Scientist: How can a small binder suit a site where greasy side chains lie among arginines, a lysine and exposed backbone? The site belongs to a cysteine-rich domain-containing protein from Acidilobus.

Target: MALGGGGSGRLLFTGALYQLVPYIEGTVELLRSLERAEGVSWAALRAARVASRRLDLSLLVRPDPELVEWSRRVLRSMARLLLASGAEFDYVPELSDMYSGALLRDYGMAEAFRRHAERVVRAVRSAGYEELIVVDPHTMDTVTRGYQEVLGEGLRAVNYMELVRPTARRGLAATVHDSCVYARKLGIVDRPRELLREAGVNVTEVSRSGRWTYCCGGPLEALLPSLAQAVAATRVRELAGAGDTAITMCPICYVNLRRASRSSGVPIRLLDLAEVIGGE

Starting minibinder: MFREFDDAFEEFLKKFLKLKEEKGLSDEQVITLAKYAASAASGNYDAIYQIVVMQGDKEKFEKIEKKIKKVKDPESIVKIVLYAFGLDDEPD

Structure prediction before any mutation:
Amino acid sequence: MALGGGGSGRLLFTGALYQLVPYIEGTVELLRSLERAEGVSWAALRAARVASRRLDLSLLVRPDPELVEWSRRVLRSMARLLLASGAEFDYVPELSDMYSGALLRDYGMAEAFRRHAERVVRAVRSAGYEELIVVDPHTMDTVTRGYQEVLGEGLRAVNYMELVRPTARRGLAATVHDSCVYARKLGIVDRPRELLREAGVNVTEVSRSGRWTYCCGGPLEALLPSLAQAVAATRVRELAGAGDTAITMCPICYVNLRRASRSSGVPIRLLDLAEVIGGE
Amino acid sequence: MFREFDDAFEEFLKKFLKLKEEKGLSDEQVITLAKYAASAASGNYDAIYQIVVMQGDKEKFEKIEKKIKKVKDPESIVKIVLYAFGLDDEPD
Repeated sequence: MALGGGGSGRLLFTGALYQLVPYIEGTVELLRSLERAEGVSWAALRAARVASRRLDLSLLVRPDPELVEWSRRVLRSMARLLLASGAEFDYVPELSDMYSGALLRDYGMAEAFRRHAERVVRAVRSAGYEELIVVDPHTMDTVTRGYQEVLGEGLRAVNYMELVRPTARRGLAATVHDSCVYARKLGIVDRPRELLREAGVNVTEVSRSGRWTYCCGGPLEALLPSLAQAVAATRVRELAGAGDTAITMCPICYVNLRRASRSSGVPIRLLDLAEVIGGE
Repeated sequence: MFREFDDAFEEFLKKFLKLKEEKGLSDEQVITLAKYAASAASGNYDAIYQIVVMQGDKEKFEKIEKKIKKVKDPESIVKIVLYAFGLDDEPD
């Protein structure tokens, strides 16, 4: 008989993505430095990326403390938003912070992804959870559609944006950077804008918005890192043309655009949706 | 349904090498096309979408979006990649 996790049937599932992003960023920078320094073969680059994903990232990379603190701040905002909403859910660190496997899938490691997906599904269901509350697009796509594809069964998930309402009101003018995973894979375009409007944010759209969004480079990083960098720089310039502030809703988009802004010298203030609607 | 990227890449590299002279491709272009095709066969279509978004061709984007959701076989993936890069006409 499976042990129940808390009686609500719903589990907050971070997928560890916000927590991992500072380390992912450091790994990307290391691999790009190796690519530039010499004609490193594609095989060597793939092997290094695989090794870094399977190892404790803290042993290989020292993450920017600012990014670590940012990710913690965003997750706290999400927790406060969910608590204020009255939504019922459990947070069980050993389950809630299991990695979804999204990067294994992105790197084309089909068997490793399938094995990891099986572990996550088994752990969550054995604990008695029927539905996950997810907080980022890669985790949501991975635990639903990704697991369905490799196991024949996915997990039910609801995005936190569906459950929350703003707890802060802002006199902020901003543009939106749509995650291509939310917009194109999951069909989530309107809800972030509804939350921002309710929070009093004055949104100015860029020409490449919604399903037509311009990629932050994240989905490309695994296999096409130089293109990912060029794409992110182009996107930063487009967002900066709409004003000084852009709202992201994916931690991978945040770090890619942040890196591109710094390397290109095009300033832009980046805020996660949860920071904006929830305050700090 | 997802394939290992390295296996898919080797298959697509061979397919695009066969098309090299017909399509007037450099070795670098063959490698690039093979990476995009292998990525799609591994379940990641975002690179193909992004190439079309970079071109600014919204009509082509919509056509590819409809087709690529239905495509699983390597020959259809090759045709979609060629179309996305402007190297062939719209596939059936």

Colleague: It has to cover nonpolar surface without stranding polar groups. All structures and binding outcomes here are computed, not measured. Residues we mention numbered above 100 are the target's; the others are the binder's.

Scientist: What verdict would you give F to I at position 2?

Colleague: Favourable; predicted binding goes up, making this the current lead. This loop residue keeps E149 and V150 and trades R105 for A110, so a compact branched side chain may fit better.

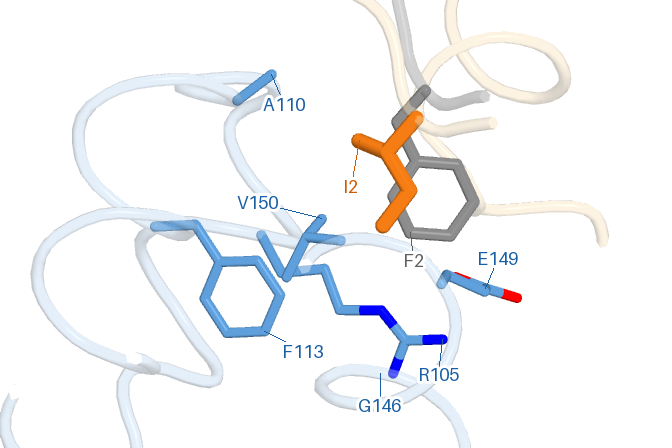
F to I at position 2 near target R105, A110, E149 and V150, with the old side chain gray, the new orange and the target blue. Here and below, any dashes link polar atoms that lie close in one sampled model; the text goes by what most predictions agree on, which may be fewer bonds.

Scientist: Tighter or looser after E to A at position 10 and Y to F at 36?

Colleague: Tighter, as modelled, and both carry forward. Position 10 has no steady contact either way. In helix 2, Y36 meets L224, whereas F36 also reaches L220 and L223. Losing the hydroxyl plausibly suits these leucines, though neither substitution is isolated.

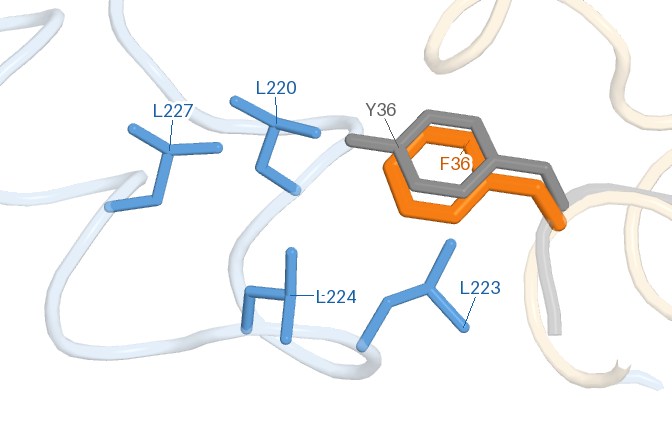
Y to F at position 36 near target L220, L223 and L224.

Scientist: True or false: K to R at position 35 with M to I at 54 favours binding.

Colleague: False; predicted binding falls below the current lead's. R35 loses lysine's hydrogen bond to the L223 backbone. I54 keeps L227 and V231 but gives up Y214. Either loss could matter.

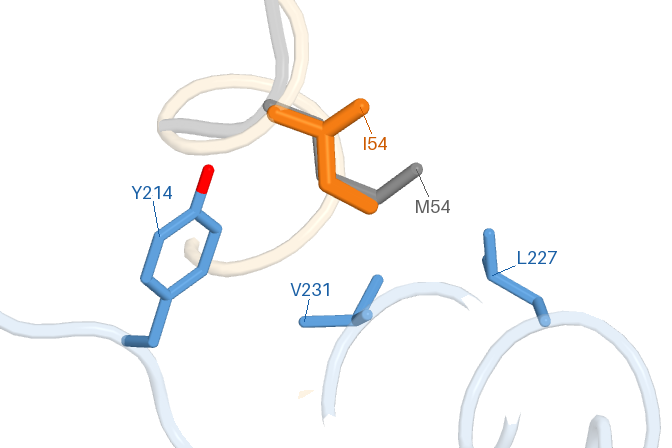
M to I at position 54 near target Y214, L227 and V231.

Scientist: Would it bind better or worse after L to F at position 13?

Colleague: Neither; predicted binding is similar, so L13 stays. Neither residue steadily touches the target.

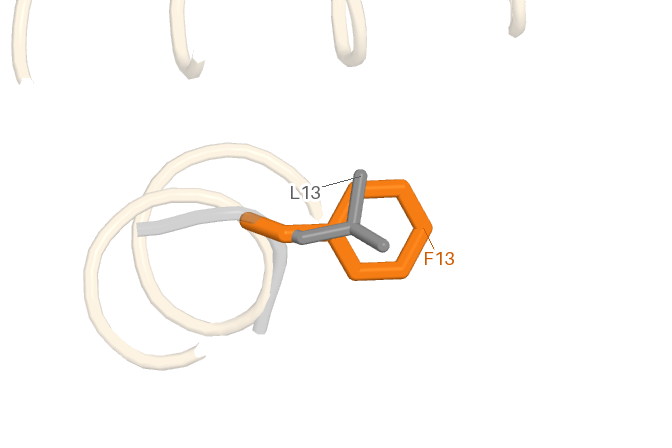
L to F at position 13, with no target residue close enough to draw.

Scientist: Is the design with N to H at position 44, D to I at 57 and F to W at 61 stronger?

Colleague: No, it is predicted to be far weaker, with no reliable placement. In the current lead, F61 rests against R184 and W212, while N44 and D57 only graze the target. The culprit is unclear.

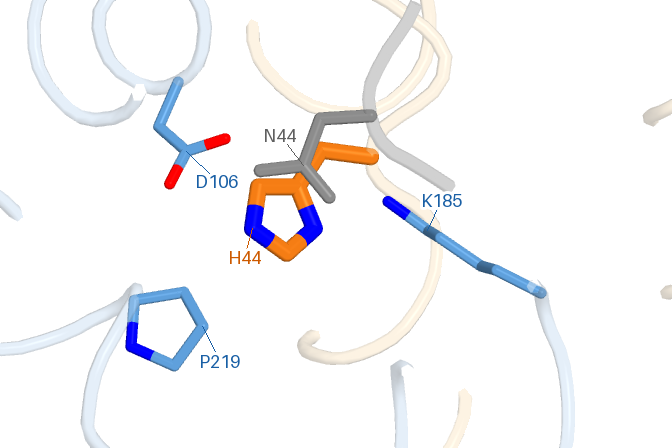
N to H at position 44 near target D106, K185 and P219.

Scientist: Your verdict on M to R at position 54, D to E at 57 and F to H at 61?

Colleague: Very unfavourable; computed binding drops sharply, and the pose is uncertain. More polar residues may disrupt the packing of M54 against Y214, L227 and V231, or F61 against W212.

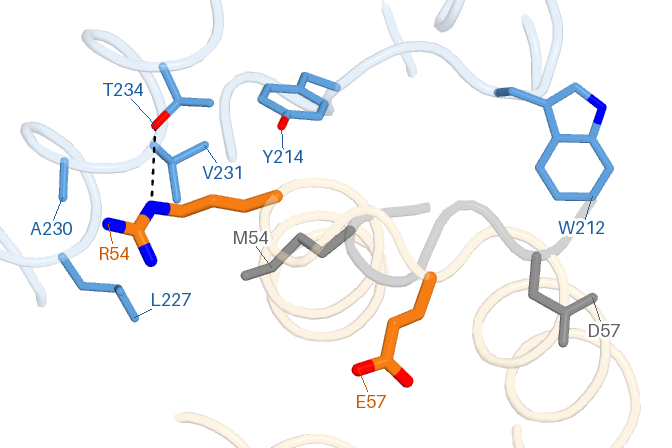
M to R at position 54 and D to E at 57 near target W212, Y214 and L227.

Scientist: Tighter or looser after R to Y at position 3, E to Y at 4 and F to H at 5?

Colleague: Looser, by prediction. Y4 meets L223 but lacks E4's hydrogen bonds to the A110 and E111 backbone. H5 loses F5's backbone bond to G108 and its packing, while position 3 stays peripheral. The binder shifts, and I2 leaves E149 and V150.

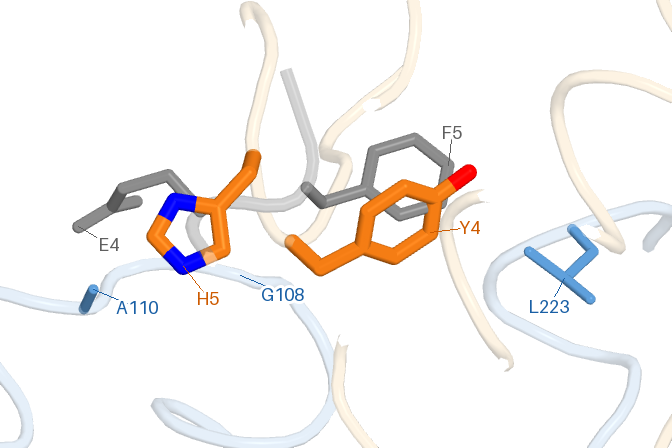
E to Y at position 4 and F to H at 5 near target G108, A110 and L223, with the old binder laid onto the new pose.

Scientist: True or false: Y to D at position 45, Y to E at 49 and S to D at 76 favour binding.

Colleague: True in the predictions; this becomes the current lead. Y45 has no steady contact and Y49 leans on R184, whereas D45 and E49 both form salt bridges with K185. Position 76 makes no steady contact. Charge pairing probably helps, but individual credit is unresolved.

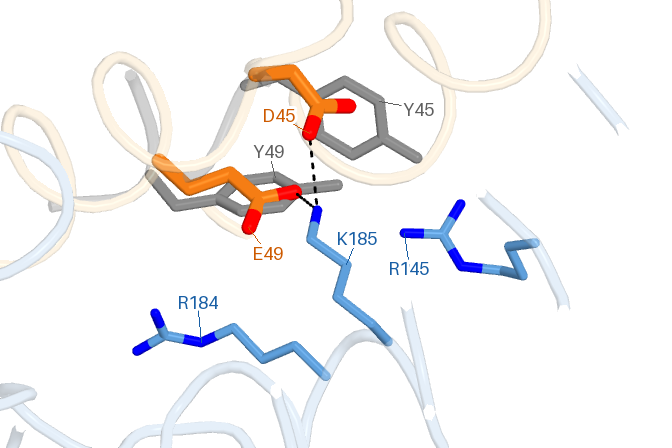
Y to D at position 45 and Y to E at 49 near target R184 and K185.

Scientist: Better or worse after E to W at position 4, D to L at 57 and F to N at 61?

Colleague: Much worse, apparently, and no dependable pose is predicted. E4's hydrogen bonds and F61's aromatic packing are both at stake.

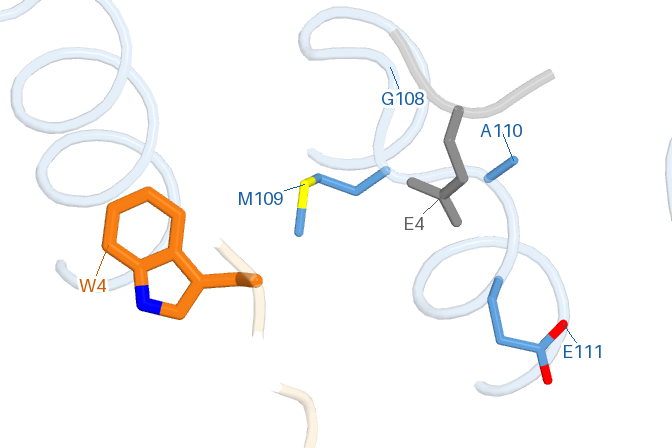
E to W at position 4, overlaid on the earlier pose, near target M109, A110 and E111.

Scientist: Is the design with M to N at position 1 stronger?

Colleague: No, far weaker as computed, with its placement uncertain. M1 merely brushes E149, so the contacts don't explain this.

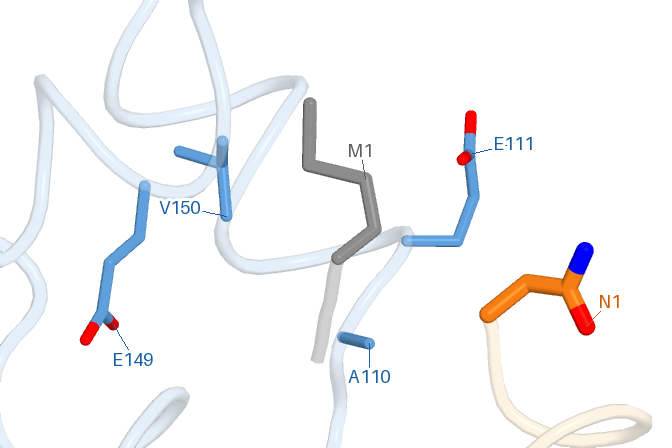
M to N at position 1, overlaid on the earlier pose, near target E149 and V150.

Scientist: What verdict for D to L at position 46?

Colleague: Favourable; predicted binding rises, and the current lead takes L46. D46 pairs with K185 and touches P219; leucine lies against C180, R184, K185 and P219, while E49 gains a salt bridge to R184. Covering the basic residues' hydrocarbon stems may outweigh the lost charge pair.

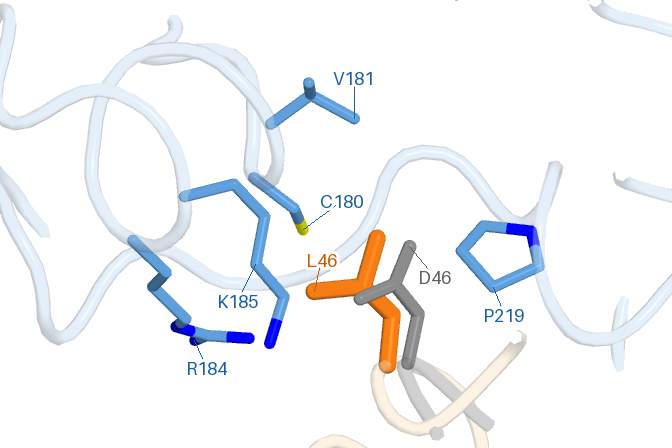
D to L at position 46 near target C180, R184, K185 and P219.

Scientist: Tighter or looser after V to E at position 53?

Colleague: Far looser, as modelled. Glutamate keeps Y214, pairs with R184 and bonds to the C215 backbone, but loses valine's W212 packing and backbone bond to R208. Q50 also loses its bond to C215. Burying a charge here may cost more than the new bonds repay.

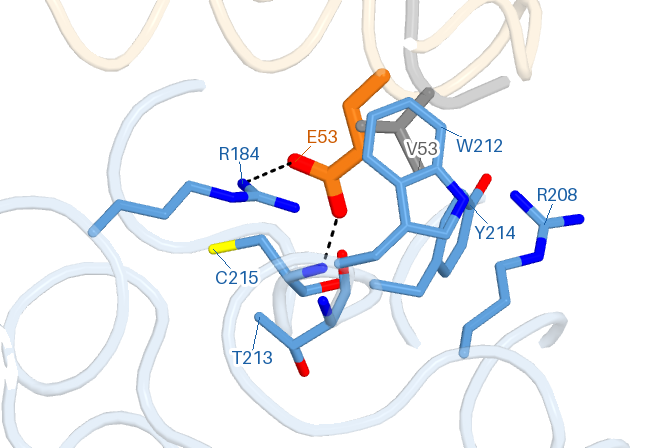
V to E at position 53 near target R184, W212, Y214 and C215.

Scientist: True or false: G to L at position 56 with F to D at 61 favours binding.

Colleague: False; expected binding is much poorer, without a trustworthy pose. Aspartate removes the ring lying against R184, R211 and W212, though replacing a loop glycine could also hurt.

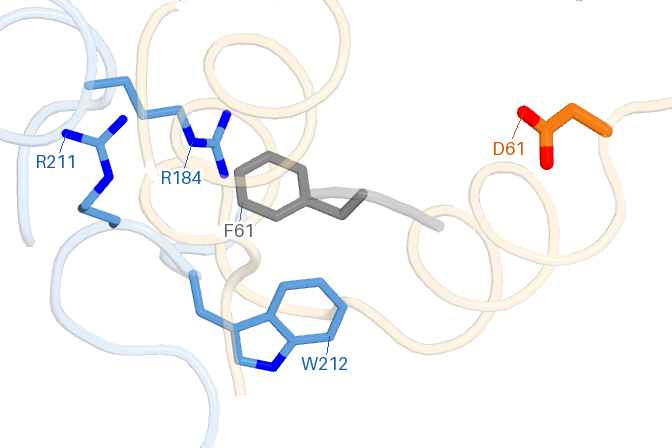
F to D at position 61, overlaid on the earlier pose, near target R184, R211 and W212.

Scientist: Better or worse after D to Y at position 45?

Colleague: Neither; predicted binding is similar, and D45 stays. Tyrosine makes no steady contact, so this salt bridge to K185 seems dispensable in the current lead.

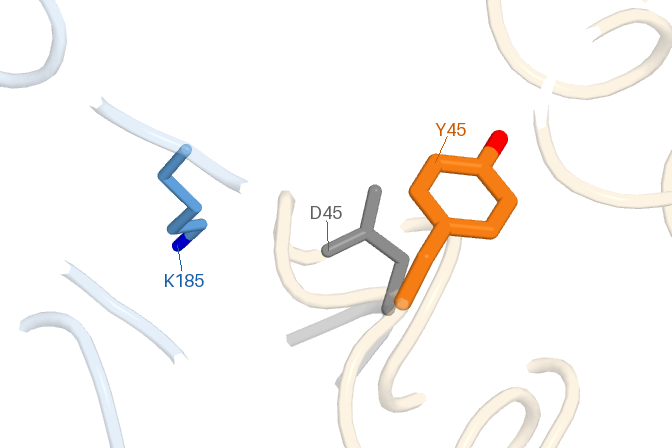
D to Y at position 45 near target K185.

Scientist: Is the design with R to K at position 3, D to Y at 45 and M to F at 54 stronger?

Colleague: No, weaker by prediction. Position 3 remains peripheral, and Y45 alone is neutral. Suspicion falls on F54, which loses V231, while K35 and Q50 lose their bonds to target backbone. That remains an inference.

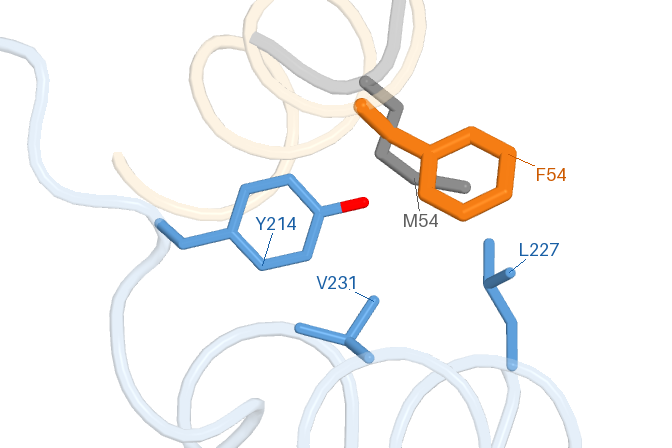
M to F at position 54 near target Y214, L227 and V231.

Scientist: Your verdict on F to Y at position 36, Q to N at 50 and M to E at 54?

Colleague: Strongly unfavourable; modelled binding falls steeply. Y36 loses L220 and L223. N50 keeps the C215 bond but loses V231. E54 hydrogen-bonds to Y214 but leaves L227 and V231. Reduced nonpolar packing is a plausible shared cause.

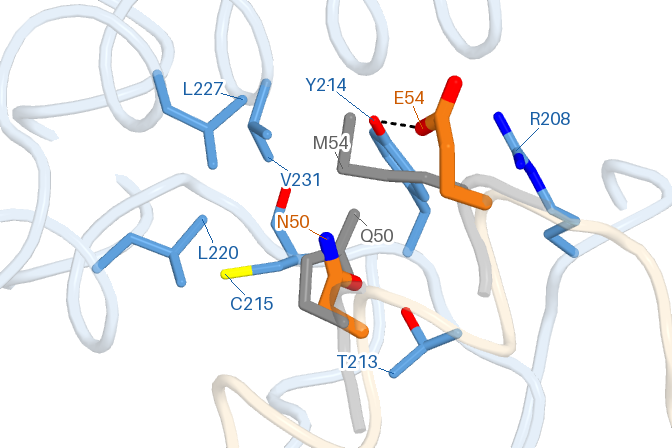
Q to N at position 50 and M to E at 54 near target Y214, C215, L227 and V231.

Scientist: Which design is best overall?

Colleague: The one carrying I2, A10, F36, D45, L46, E49 and D76. It is predicted to bind far better than the start, with a confidently modelled interface.

Final sequence: MIREFDDAFAEFLKKFLKLKEEKGLSDEQVITLAKFAASAASGNDLAIEQIVVMQGDKEKFEKIEKKIKKVKDPEDIVKIVLYAFGLDDEPD

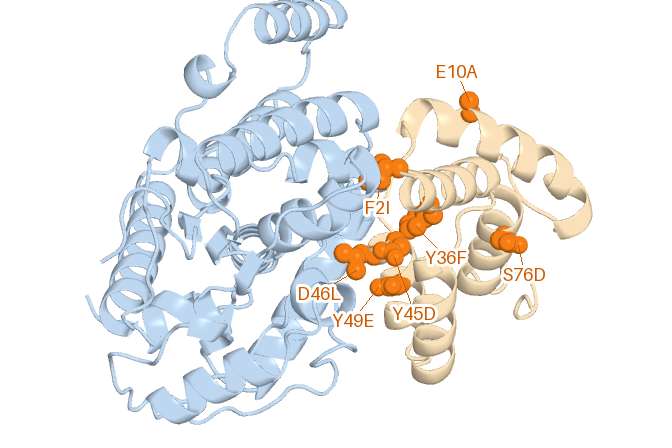
The final complex, with the target pale blue, the binder pale orange and substituted side chains as orange spheres.

Scientist: So what does this target want?

Colleague: The predictions favour nonpolar packing: compact I2 by V150, F36 on the leucine patch, L46 against R184 and K185, V53 on W212 and Y214, and flexible M54 spanning Y214, L227 and V231. Around these, acidic E49 and E65 pair with basic residues, while E4, F5, K35 and Q50 hydrogen-bond to target backbone.

They argue against glutamate at 53, asparagine at 1 and assuming every salt bridge helps. Keeping E4, M54 and aromatic F61 also looks prudent: every design replacing them fares worse, though always alongside other substitutions.